# Changing a nanobody against a Xanthobacter CENP-V/GFA protein

The target is a CENP-V/GFA domain-containing protein from Xanthobacter.

Target sequence: MAGNATRFEGGCLCGRLRYRLERVKSAYWCHCTMCRRASGSAALPWVSVAREDVTFVSGTPAVFESSPGVARRFCGNCGSPIVFDMARESDVDVTVGTLDDPDRVRPTHHIWVSSVLHMARDLGAGLPHYDGERPSDL

Starting nanobody, numbered sequentially along the chain: EVQLVESGGRLVRTGGSLRLSCAASGSTSSIVTMGWFRQAPGKEREVVALISGLTGRTDHADFVKGRFTISRDNAKNTVYLQMNSLKPEDTAVYYCAALTTTTLGYYWGQGTQVTVSS

This is the structural model for those sequences.
Amino acid sequence: MAGNATRFEGGCLCGRLRYRLERVKSAYWCHCTMCRRASGSAALPWVSVAREDVTFVSGTPAVFESSPGVARRFCGNCGSPIVFDMARESDVDVTVGTLDDPDRVRPTHHIWVSSVLHMARDLGAGLPHYDGERPSDL
Amino acid sequence: EVQLVESGGRLVRTGGSLRLSCAASGSTSSIVTMGWFRQAPGKEREVVALISGLTGRTDHADFVKGRFTISRDNAKNTVYLQMNSLKPEDTAVYYCAALTTTTLGYYWGQGTQVTVSS
Repeated sequence: MAGNATRFEGGCLCGRLRYRLERVKSAYWCHCTMCRRASGSAALPWVSVAREDVTFVSGTPAVFESSPGVARRFCGNCGSPIVFDMARESDVDVTVGTLDDPDRVRPTHHIWVSSVLHMARDLGAGLPHYDGERPSDL
Repeated sequence: EVQLVESGGRLVRTGGSLRLSCAASGSTSSIVTMGWFRQAPGKEREVVALISGLTGRTDHADFVKGRFTISRDNAKNTVYLQMNSLKPEDTAVYYCAALTTTTLGYYWGQGTQVTVSS
């Protein structure tokens, strides 16, 4: 899809959920325990986007609230994880693996490497690594 | 579609109490999170308290813990903010907000002014 260089579309494995992202801001790898358990993957790449710029254009996601104000939205039929949403934050995170054209995304850093698995240590070599969240003043 | 209407904002003295209400209408069964935000003059809007539409669990910003309590009346689709021990720093427009299963952008109420006088 041409038009907006920061605009993306994507969806779940079974096709029941479709979404559109109007303006992707950034991308990164997350190594936290929650992302591993939620996805079954050793690490998970995400794009960050303003919450107003995410639209589900087809289907209704299932929602799991892991703690007050922290929700994960996923396909209730096939299980594909789509959105990580912290209600306190203005941005949300969307899984890179569910984008239609994921190779347009270039992660710039790793977060939560304090929990990195040995098998995942070579992913994105040469990028900045943060033990926790990326410092907001960087 | 969700519509939110706040009420209860007024002038109160330092140390006083106030209860804000937010009535939700429309597709209220789809609400995942409701909450209260506030915006003081010249400052960005900030979260005050959140309540899950799914579990009823609550979370409060550190600057209001022990003073403010969010609660919900499911029968009336209404969320409350009980504000005790008010300080001049609490002066702001208070906004009710909601997130739904399909909408990641907040639905906002029109806001209600709270003014705390010394």

All structures and binding outcomes here are computed predictions, not measurements.

## D59Y+L104F

Q: The binder's D59, in CDR2, forms a salt bridge with target R88. Its L104, in CDR3, makes a backbone hydrogen bond to target R51 and nestles among target R51, V54, F56, R73, V83, D85 and V92. Does D59Y+L104F strengthen binding?

A: No, predicted binding gets much weaker, and the mutant has no reliable placement on the target. Phenylalanine may be too bulky for the leucine's pocket, though either change could be responsible. The starting design remains the parent, the best so far and the basis for the next mutant.

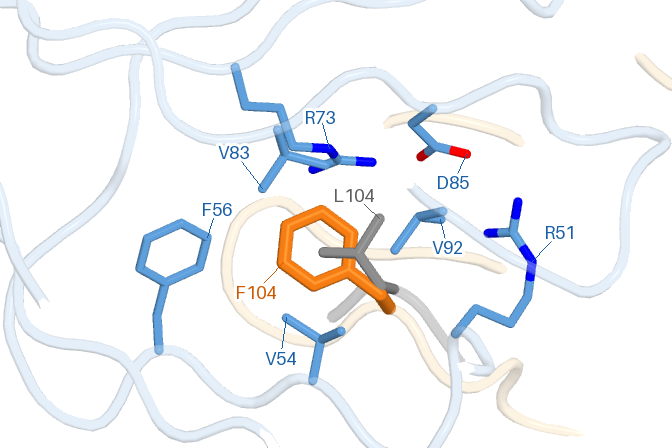
L104F, with the old side chain gray, the new one orange, and target residues including V54, F56 and V92 blue. Each close-up shows one of several predicted models, with close polar atoms joined by dashes; the text follows the consensus of the predictions, so the two can differ.

## G105P

Q: G105, in the binder's CDR3, shares a backbone-to-backbone hydrogen bond with target R51. Is G105P better, worse or the same as the parent?

A: About the same in predicted binding, so the parent stays. Proline gives up that bond and rests against target R51 and E52, while binder T33 replaces T55 in bonding to target E65. The gains and losses may roughly cancel.

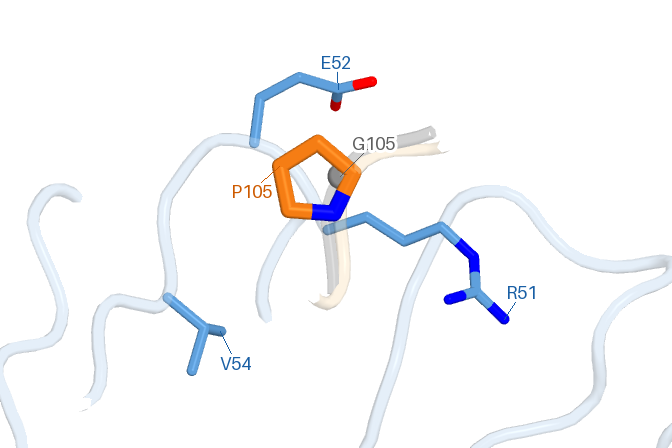
G105P beside target R51, E52 and V54.

## L104V

Q: Binder L104 occupies the pocket lined by target V54, F56, V83 and V92. With L104V, is binding tightened or loosened?

A: Loosened, by the look of the prediction, which offers no dependable bound structure. Valine is also hydrophobic but shorter, so it probably fills the pocket less fully. The parent is unchanged.

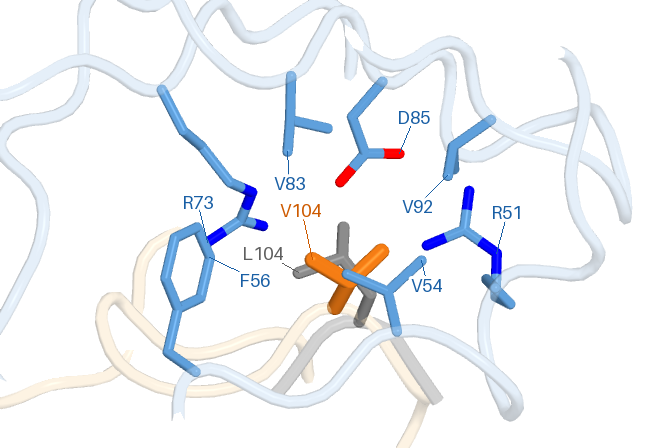
L104V among target V54, F56, V83 and V92.

## V32K+T102F

Q: The binder's V32, in CDR1, touches target V63, and its T102, in CDR3, touches target T60. Could V32K+T102F give a tighter hold?

A: No, a far looser hold is predicted, and the pair is dropped. The new contacts are uncertain. Lysine may bring an unwelcome charge to a hydrophobic contact, or phenylalanine may crowd the target loop.

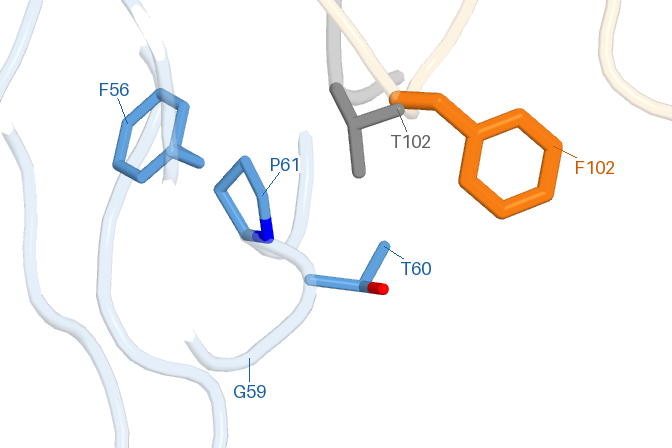
T102F near target F56, T60 and P61.

## S52R+Y106Q

Q: Binder S52, in CDR2, hydrogen-bonds to target E65. Binder Y106, in CDR3, lies against target R51 and bonds to the backbone of target A87. Does S52R+Y106Q strengthen binding?

A: No, computed binding gets much weaker, with no convincing complex, so neither change is kept. Arginine might seem a natural partner for glutamate, but it may not fit where a small serine sits. Its effect cannot be separated from that of Y106Q.

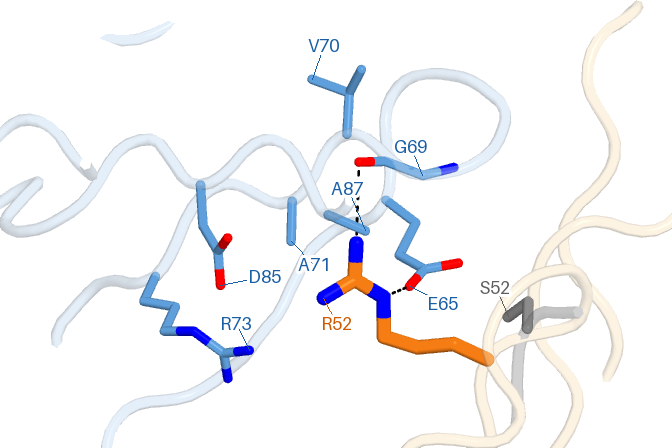
S52R with target E65, G69 and A71.

## D59W+L104V

Q: Binder D59 pairs with target R88, and binder L104 fills the pocket around target V54. Is D59W+L104V better, worse or the same as the parent?

A: About the same, as modelled, and the parent stays. Binder W59 leans on target R88 in place of the salt bridge, while V104 keeps its backbone bond but no longer reaches target F56, V83 or D85. Since L104V alone does worse, tryptophan appears to compensate, perhaps by laying its broad ring against the arginine.

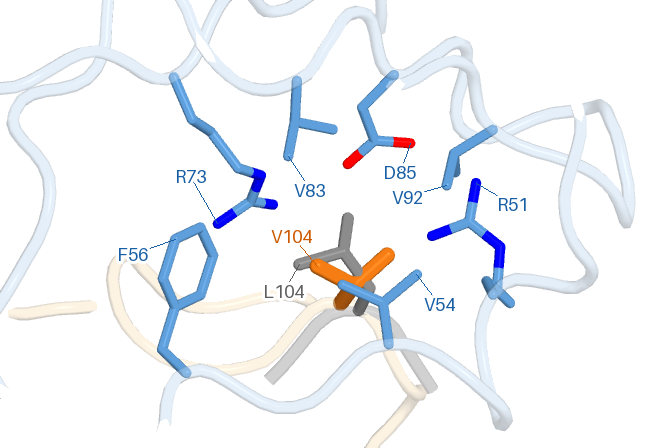
L104V, from the D59W+L104V mutant, with target R51, V54, R73 and V92.

## L50D+L99F

Q: The binder's L50, in CDR2, contacts target A87, and its L99, in CDR3, contacts target R51. With L50D+L99F, is binding tightened or loosened?

A: Greatly loosened, according to the prediction, and the pair is set aside. No trustworthy arrangement emerges. Burying aspartate's charge could be costly, as could squeezing in an aromatic ring.

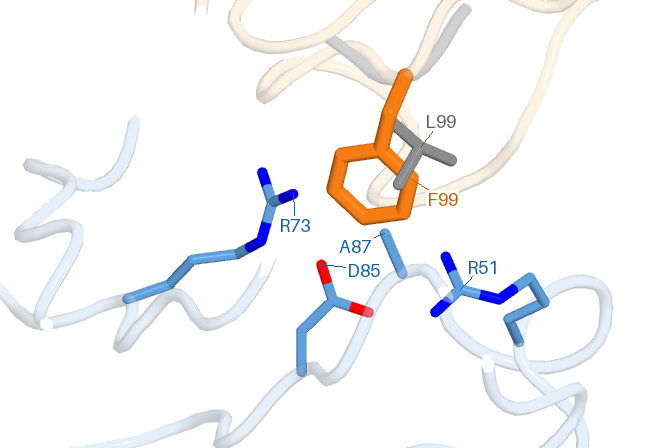
L99F, laid onto the parent's pose, with target R51, R73, D85 and A87.

## L54Y+L104V

Q: Binder L54, in CDR2, rests on target V63, while binder L104 reaches target F56 and its neighbours. Could L54Y+L104V give a tighter hold?

A: No, the expected hold is far looser, and the binder's position is unresolved. The parent stays. The drop exceeds that of L104V alone, suggesting that tyrosine adds a penalty, possibly through its bulk.

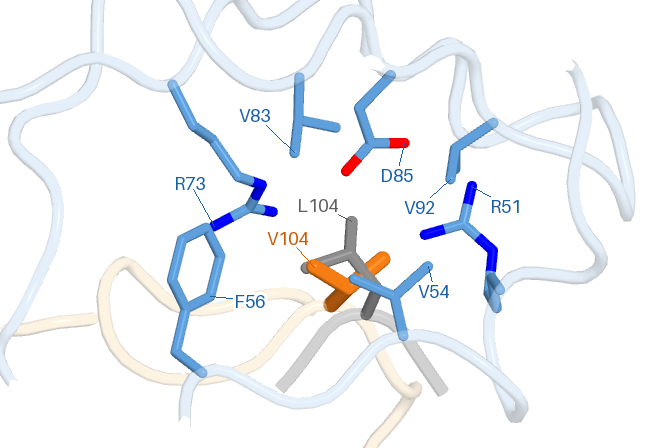
L104V, from the L54Y+L104V mutant, with target V54, F56 and V83.

## L54V+T102I

Q: Binder L54 meets V63 on a target strand, and binder T102 meets T60 in a target loop. Does L54V+T102I strengthen binding?

A: No, predicted binding gets weaker, and neither change carries forward. Without a reliable structure, the cause is a guess: valine has less reach than leucine, and isoleucine replaces threonine's hydroxyl with a larger nonpolar group.

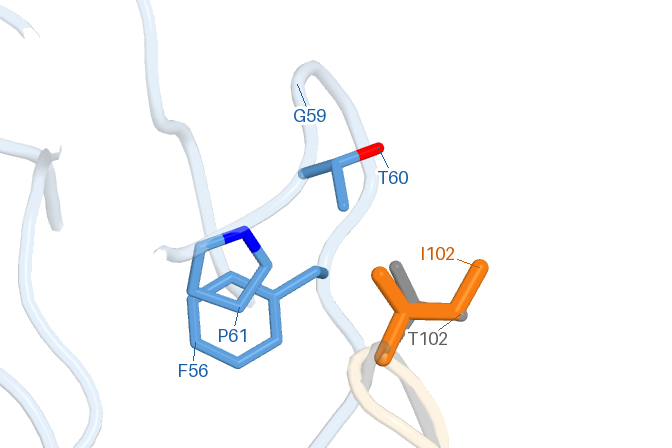
T102I beside target G59, T60 and P61.

## L104V+Y106L

Q: Binder L104 and Y106 both touch target R51, with the leucine in the pocket and the tyrosine bonded to the backbone of target A87. Is L104V+Y106L better, worse or the same as the parent?

A: Better in predicted binding, and this mutant becomes the parent. Binder L106 stays against target R51 without the A87 bond, and V104 holds the pocket apart from target V83 and D85. Binder T33 gains bonds to target E65 and the G69 backbone, while binder L50, T55 and T102 lose contacts. Because L104V alone hurts, Y106L seems to supply the benefit in this pairing, perhaps by letting the binder settle differently.

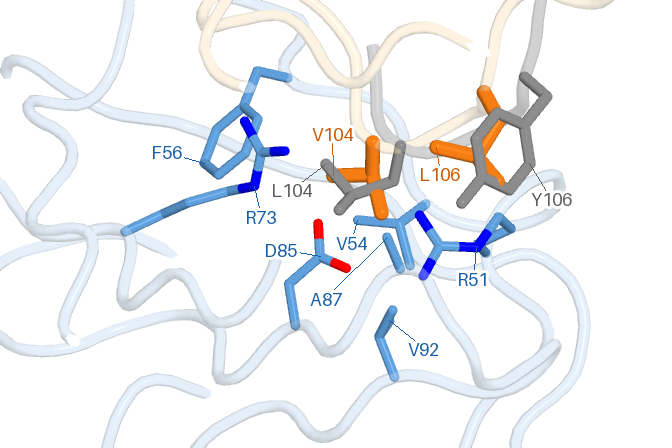
L104V+Y106L with target R51, V54, F56 and A87.

## T101R

Q: Binder T101, in CDR3, touches target V63 and bonds through its backbone to target R73. With T101R, is binding tightened or loosened?

A: Seemingly neither, in the prediction, so threonine stays. Arginine preserves the same contacts, probably because its long stem can also lie on the valine and the hydrogen bond needs only backbone.

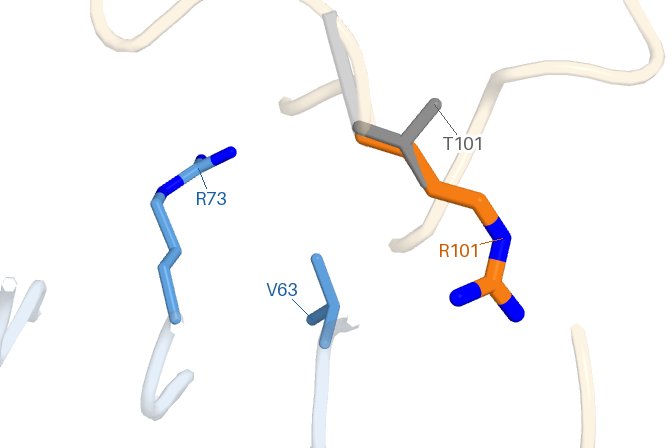
T101R with target V63 and R73.

## T33H+T101D

Q: Binder T33, in CDR1, bonds to target E65 and the backbone of G69, while binder T101 contacts target V63 and R73. Could T33H+T101D give a tighter hold?

A: No, the computed hold is much looser, with no clear binding geometry, and the parent stands. Histidine may be too large for threonine's place, or aspartate's short, charged side chain may suit target V63 poorly.

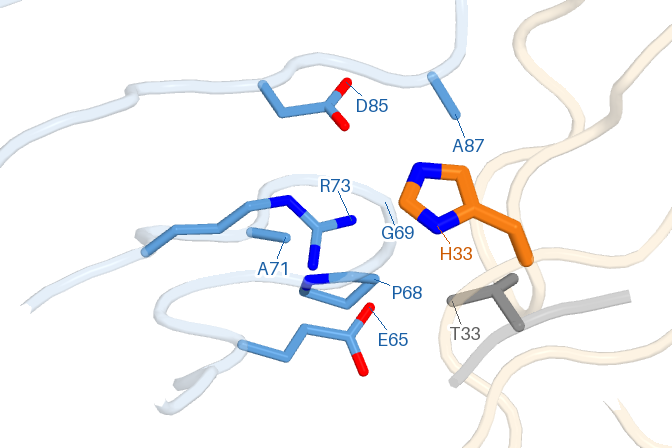
T33H near target E65, P68 and G69.

## G105E

Q: In the current parent, binder G105 only grazes target R51. Does G105E strengthen binding?

A: Yes, it strengthens predicted binding, and the change joins the parent. Binder E105 lies against target E52. A side chain offers surface that glycine lacks, but these residues are both acidic, so the contact does not readily explain the gain. The nearby positive charge of target R51 may help.

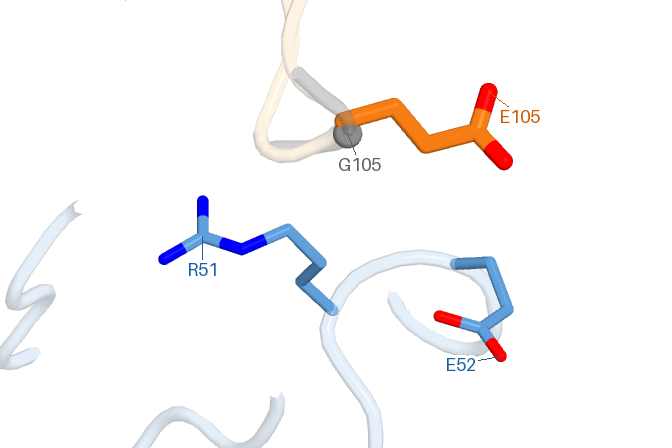
G105E beside target R51 and E52.

## L50H+L99I

Q: Binder L50 now rests on target P68, and binder L99 lightly brushes target R51, G69, A71, R73 and D85. Is L50H+L99I better, worse or the same as the parent?

A: Far worse, as predicted, so both leucines stay. Binder H50 touches target P68 and G69, and binder I99 touches target G69 and A87. However, binder T33 loses its hold on target G69, and binder T101 loses its backbone bond to target R73. The altered shapes may nudge neighbouring residues out of position.

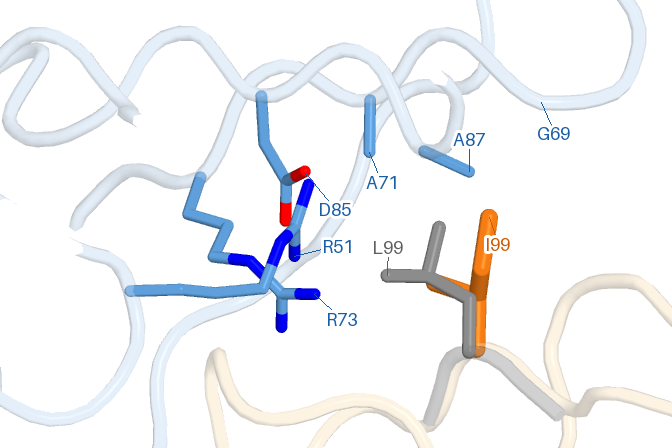
L99I with target G69, A71, R73 and A87.

## T33N+I51Y

Q: Binder T33 bonds to target E65 and G69, whereas binder I51, in CDR2, has no consistent target contact. With T33N+I51Y, is binding tightened or loosened?

A: Much loosened, by the look of the modelling, and the pair is dropped. Binder N33 keeps only the bond to target E65, and Y51 makes no lasting contact. These differences hardly explain so large a fall; tyrosine might disturb the nanobody's own packing.

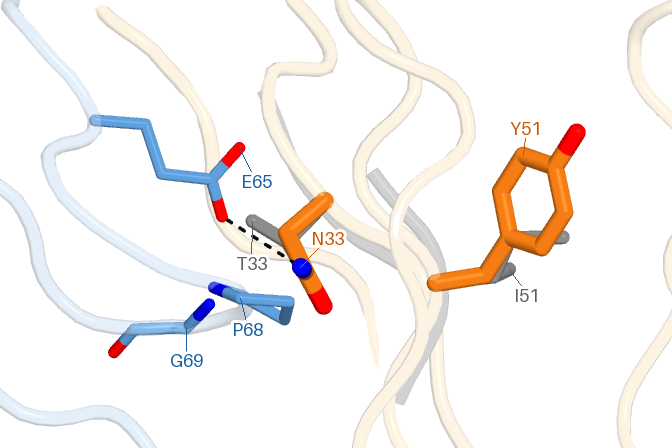
T33N+I51Y with target E65, P68 and G69.

## V32Y+R57E

Q: Binder V32 now touches target V63 and E65. Binder R57, in CDR2, lies on target P68 and bonds to the backbone of target S66. Could V32Y+R57E give a tighter hold?

A: Yes, a far tighter hold is predicted, and both changes are kept. Binder Y32 spans target V63, E65 and A71 and hydrogen-bonds to target R73, while binder E57 retains only the P68 contact. Binder F37 and L99 now meet target A87, and binder E105 reaches target R51, although binder T33 leaves target G69 and binder V104 leaves target V92. Tyrosine's ring and hydroxyl plausibly suit this partly polar surface, but neither change is tested alone.

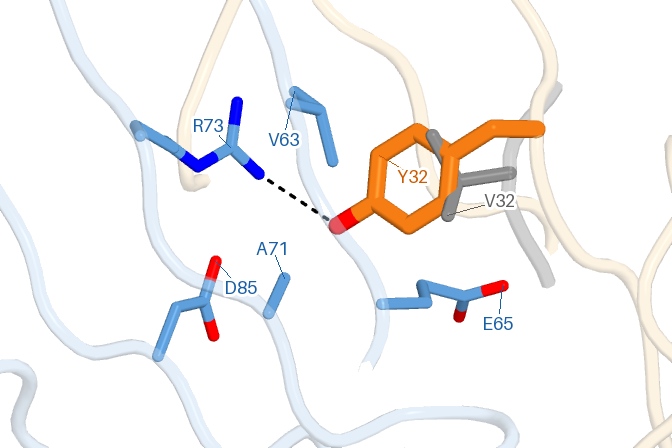
V32Y with target V63, E65, A71 and R73.

## The final design

The overall best carries V32Y+R57E+L104V+G105E+Y106L and is predicted to bind far better than the start.

Final sequence: EVQLVESGGRLVRTGGSLRLSCAASGSTSSIYTMGWFRQAPGKEREVVALISGLTGETDHADFVKGRFTISRDNAKNTVYLQMNSLKPEDTAVYYCAALTTTTVELYWGQGTQVTVSS

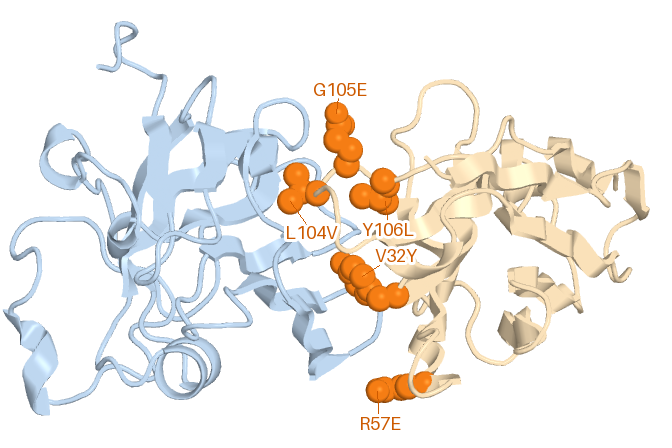
The final complex, with the target pale blue, the binder pale orange and side chains that differ from the start as orange spheres.

## What this target wants

The predictions favor a CDR3 whose backbone bonds to target R73 from binder positions 100, 101 and 103, and to target R51 from 104. Position 104 suits an aliphatic side chain beside target V54 and F56: leucine does better in the starting design, while valine works alongside L106. Glutamate is preferred to glycine at binder 105, and 101 accepts threonine or arginine.

Elsewhere on the binder, they favor Y32 together with E57, small hydroxyl side chains at 33 and 52 for target E65, and leucines at 50 and 99 against target P68 and A87. Framework F37 and V47 add hydrophobic contact with target A87 and R88, and the salt bridge to R88 appears dispensable.

The predictions disfavor mutants with larger side chains at binder 33, 51, 52 or 102, aromatic rings at 54, 99 or 104, polar replacements at 50, lysine at 32 or aspartate at 101. These warnings come from paired changes, so each is a caution rather than a rule for a single position.